A helical protein surface that mixes greasy side chains with charged ones poses a double problem: a binder must cover the nonpolar patches without stranding the charges between and around them. The target here was transketolase, or possibly one domain of it, and the binder was a 64-residue miniprotein.

Target sequence: MPKAIDLSTVSPERAARLLRNREQKKREYERRKEVIRARAKAWREANPDKEREFGRAWREANPERAAANKRADYERHRERRLANQARRDEDLTDAVVRSRVAHQGVDLGLTSRDIPDEVLPLFRTQMLIKRELRKQKAAS

Starting binder: MSEEEIRDRIRELARKFAEFLRSTENPERAEVFFRLFLRFFVDDEFGGPSPDPQPLFYFALKNL

Every structure and verdict below came from computation, not from measured affinities. Each candidate carried two swaps in the binder and was compared with the reference, the best design up to that point.

The first candidate combined R9Y and L13F in binder helix 1, where R9 lay against target I129 and L13 against target L122, T125 and Q126. Predicted binding was far weaker, and the starting design remained the reference. No reliable bound arrangement emerged; two aromatic rings may have crowded the target helix.

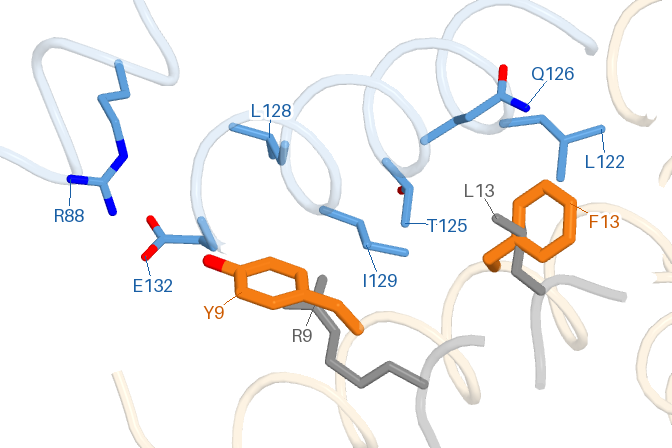
L13F and R9Y near target L122, T125, Q126 and I129, with old side chains gray, new ones orange and target residues blue. Each close-up shows one of several predicted models, with close polar atoms joined by dashes; the text counts only contacts that most of the models share.

F17G and F33V came next. F17, in helix 1, touched target L122, while F33, in helix 2, covered target L110, I115 and P116. The pair was expected to reduce affinity sharply and was dropped. The model could not place this binder with confidence. Both swaps removed nonpolar surface, and glycine may also have loosened the helix.

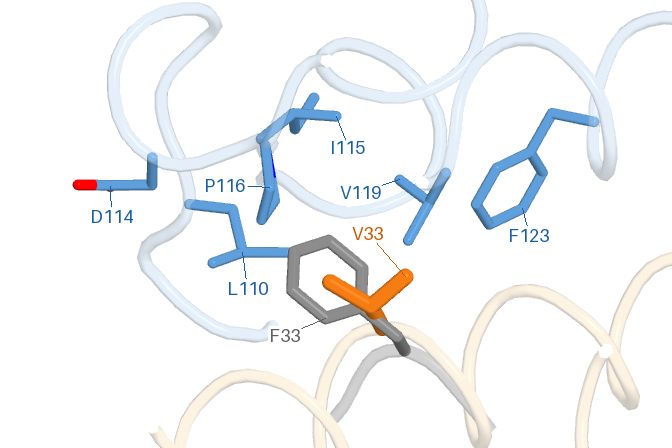
F33V beside target L110, I115, P116 and F123.

F33A was paired with L36I, one helical turn along, where leucine met target Q104, G105, L108 and F123. This candidate was predicted to be harmful and was set aside. A33 reached only target F123, and I36 only G105 and L110, suggesting poorer coverage of the nonpolar patch.

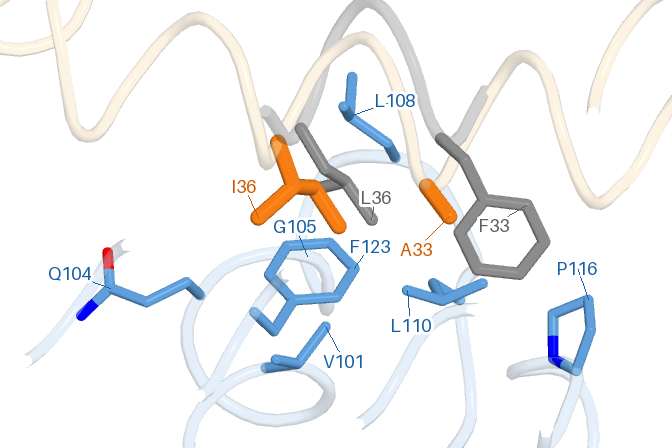
L36I and F33A among target Q104, G105, L108, L110, P116 and F123.

V32Y and F41Y changed helix 2 residues that rested on target L108 and Q126, respectively. Predicted binding was weaker, so the reference stood. With no trustworthy model of the complex, the cause remained unclear.

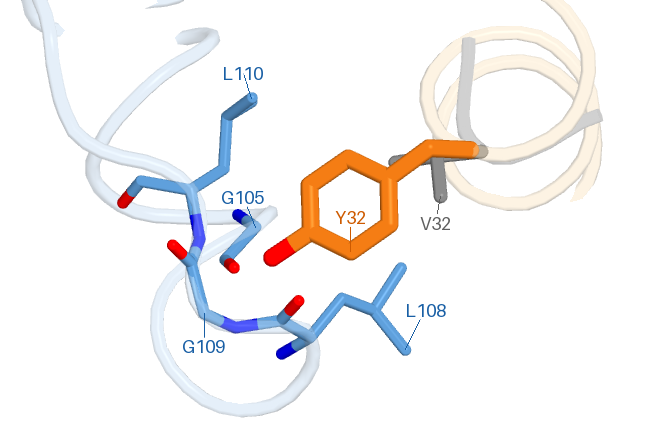
V32Y near target L108 and L110, with the variant overlaid on the earlier design's pose.

R35K and E45D preserved charge at two peripheral positions: R35 in helix 2 grazed target L108, and E45 in the following loop grazed target R100. Together they were expected to enhance affinity, and this candidate became the reference. K35 still only brushed target L108, but D45 formed a salt bridge with target K130. The shorter acid plausibly positioned its charge better, although neither swap was tested alone.

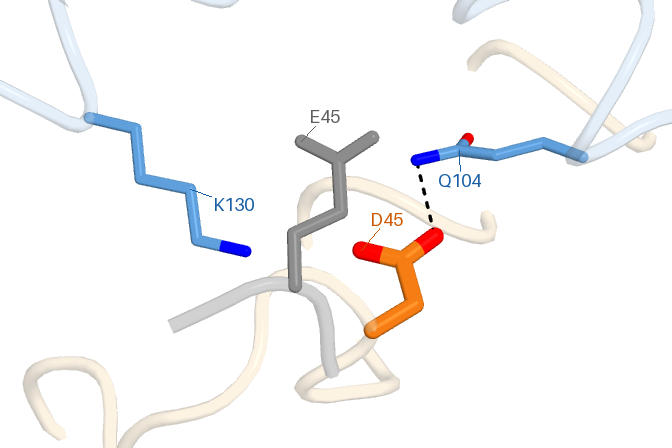
E45D near target Q104 and K130, with the old binder overlaid on the new pose.

On that background, L13S replaced the leucine against target L122, T125 and Q126. R39Q replaced a helix 2 arginine that formed a salt bridge with target D107, hydrogen-bonded to the Q104 backbone and leaned on L108. The candidate was predicted to be very harmful and was discarded. Both new residues barely reached the target, so lost packing and a lost charge pair were likely contributors.

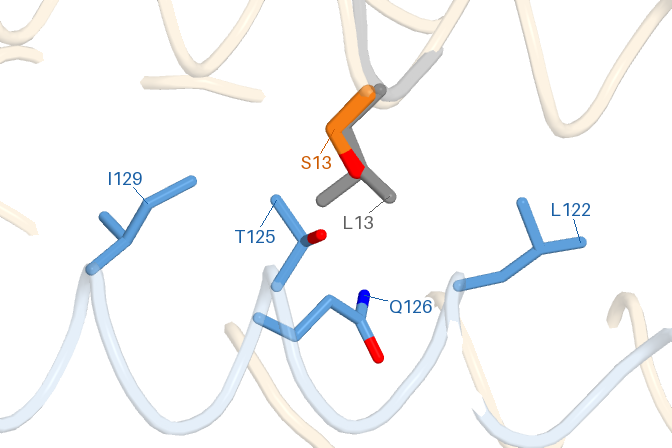
L13S facing target L122, T125, Q126 and I129.

I10V trimmed a helix 1 contact with target I129, and P51A removed a loop proline lying on target L133. The swaps were predicted to be harmless, but were not adopted. V10 still met target I129, while A51 had no consistent partner, suggesting that the proline contact mattered little.

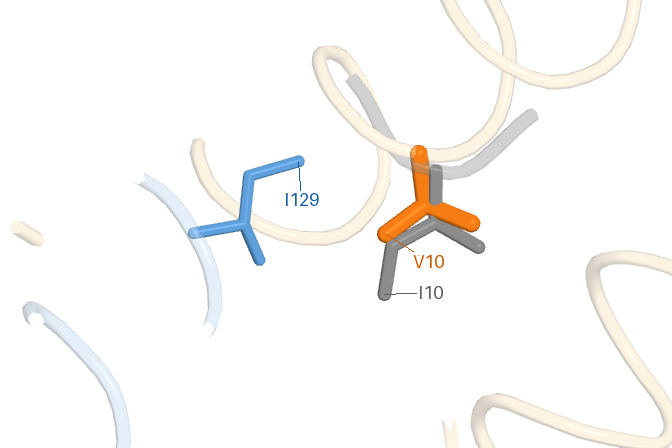
I10V next to target I129.

Another candidate joined R9N, at the contact with target I129, to F40L, whose helix 2 ring lay on target Q126 and M127. Predicted binding was essentially unchanged, as was the reference. N9 retained target I129, while L40 met target Q104 and F123 and made a backbone hydrogen bond to K130. Leucine apparently offered adequate alternative packing.

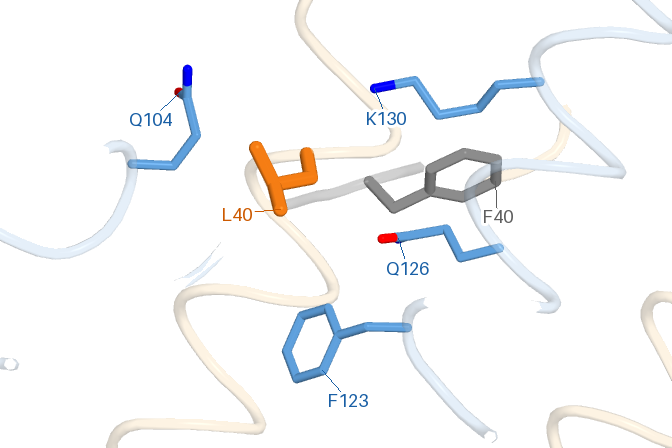
F40L among target Q104, F123, Q126 and K130, with the old binder overlaid on the new pose.

L13T revisited the contact with target L122, T125 and Q126, alongside V32M at target L108. These swaps were expected to reduce affinity and were not kept. M32 added target L110, but T13 lost target Q126. Threonine, more polar than leucine and less comfortable in a helix, may have fitted poorly.

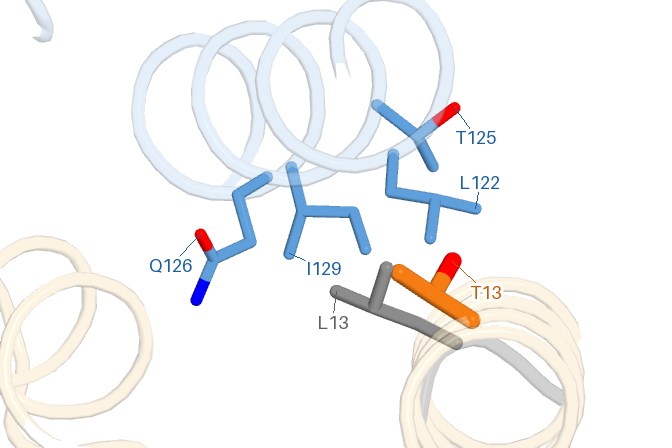
L13T facing target L122, T125, Q126 and I129.

I6Y altered a helix 1 residue touching target E132 and L133; F37Y altered a helix 2 residue that packed against target Q126 and hydrogen-bonded to it through backbone. Predicted binding weakened, leaving the reference in place. Y37 gained a hydrogen bond to the target L122 backbone and more packing, but Y6 moved to target I129, which binder I10 no longer touched. Disturbed packing along helix 1 may have outweighed the gains.

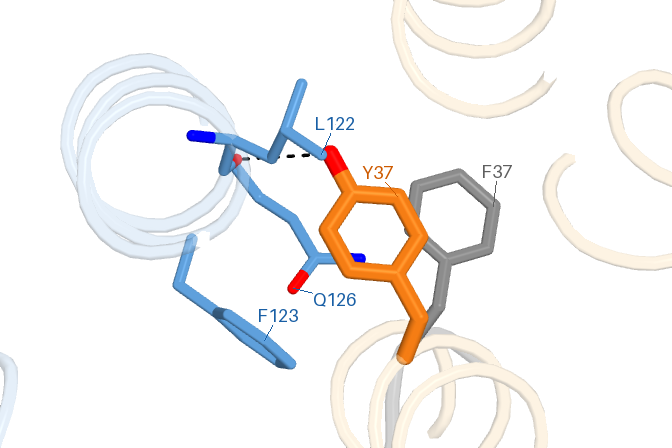
F37Y beside target L122, F123 and Q126.

F17G returned, removing a ring that now touched target L122 and F123, together with R39H at the contact with target Q104, D107 and L108. A large loss of affinity was predicted, and the candidate was dropped. No dependable complex was obtained. Beyond the missing ring, a short, mostly neutral histidine would be unlikely to sustain arginine's salt bridge.

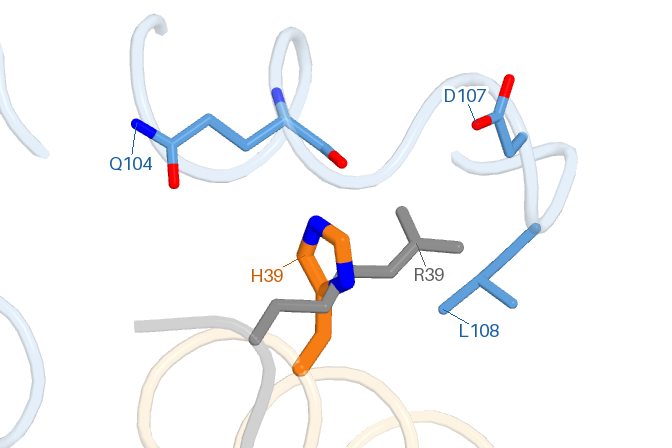
R39H near target Q104, D107 and L108.

R29Q changed a helix 2 arginine that hydrogen-bonded to the target D114 backbone, while F40L again replaced the ring on target Q126 and M127. The pair was predicted to be harmless and did not displace the reference. The binder shifted, but Q29 kept the hydrogen bond and L40 repeated its earlier contacts. Position 29 seemed not to need a charge.

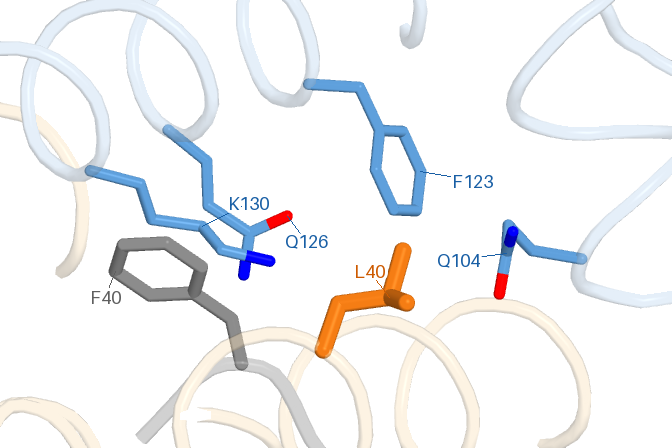
F40L among target Q104, F123, Q126 and K130, with the old binder overlaid on the new pose.

M1N replaced the terminal methionine, which touched target E132 and made a backbone hydrogen bond to Q136. It came with F33H, at the ring then covering target I115, P116 and F123. Predicted binding was much weaker, and neither swap was retained. N1 had no stable contact and H33 kept only target P116, consistent with a polar ring suiting this greasy patch poorly.

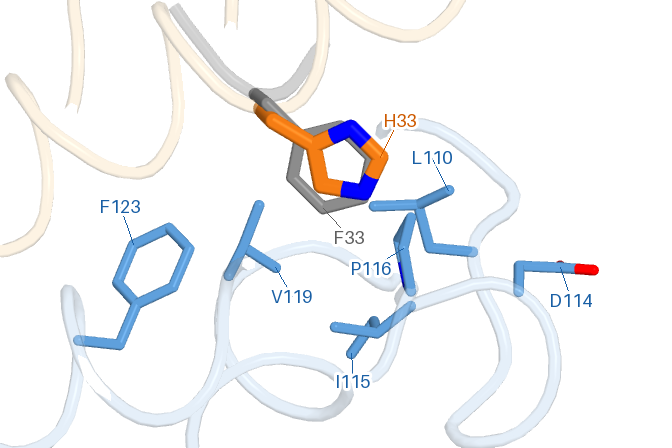
F33H beside target L110, I115, P116 and F123.

I6L reshaped the side chain on target E132 and L133, and R29L replaced the arginine bonded to the target D114 backbone. This candidate was predicted to be helpful and became the reference. L6 kept target L133, while L29 only skimmed target L110 and D114. The binder repositioned: its M1 gained target L133, V32 gained L110 and R9 formed a salt bridge with E132, though other contacts were lost. Any benefit may have come from this reseating, since the swapped residues themselves touched less.

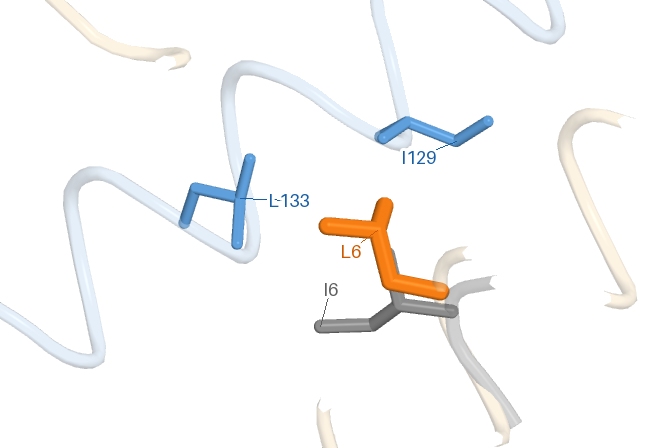
I6L near target I129 and L133, with the old binder overlaid on the new pose.

D43E and D45E lengthened two loop acids. In the new reference, D43 formed a salt bridge with target K130, while D45 formed one with target R134 and made a backbone hydrogen bond to K137. The longer pair was expected to reduce affinity and was not adopted. The binder shifted, E43 kept only a backbone hydrogen bond to target K130, and E45 paired with target R100 and R131 instead. These new bridges apparently did not compensate for the original arrangement.

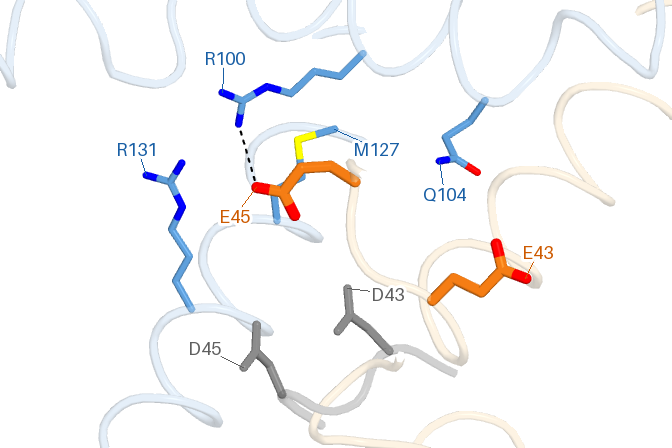
D45E and D43E near target R100, Q104, M127 and R131, with the old binder overlaid on the new pose.

F33L, at the ring spanning target L110, I115, P116 and F123, was combined with D45E at the contact with target R134 and K137. Predicted binding was far weaker, and the reference held. In a shifted complex, L33 lost target I115 and P116, and E45 found no lasting partner. Reduced nonpolar coverage and a detached acid probably both contributed.

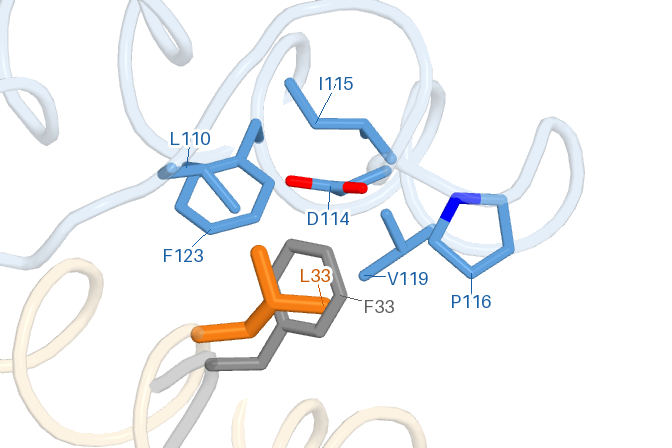
F33L beside target L110, I115, P116 and F123.

The best design overall carried I6L, R29L, R35K and E45D. Its modelled interface was confident, and its predicted binding was far stronger than the starting binder's.

Final binder: MSEEELRDRIRELARKFAEFLRSTENPELAEVFFKLFLRFFVDDDFGGPSPDPQPLFYFALKNL

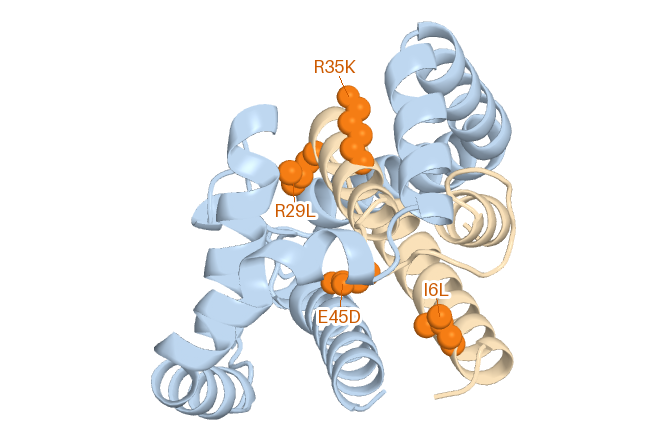
The final complex, with the target pale blue, the binder pale orange and side chains that differ from the start shown as orange spheres.

For this target, the predictions favored a nonpolar core flanked by well-placed charges. Binder L13, F17, F20, V32, F33 and L36 covered the surface running from target L108 and L110 through P116 to L122 and F123, while binder F37 met target Q126 and L6 met target L133. Leucine at 13 and phenylalanine at 17 and 33 looked especially worth keeping, as every candidate replacing them fared worse, although always with a second swap present.

Around that core, the models favored binder R39 opposite target D107 and short aspartates at 43 and 45 facing the basic stretch around target K130 and R134. Binder positions 9, 10, 29, 40 and 51 tolerated at least some change. The predictions argued against shrinking the core side chains or making them polar, adding aromatic bulk at 6, 13 or 32, removing the charge at 39, and lengthening the loop acids.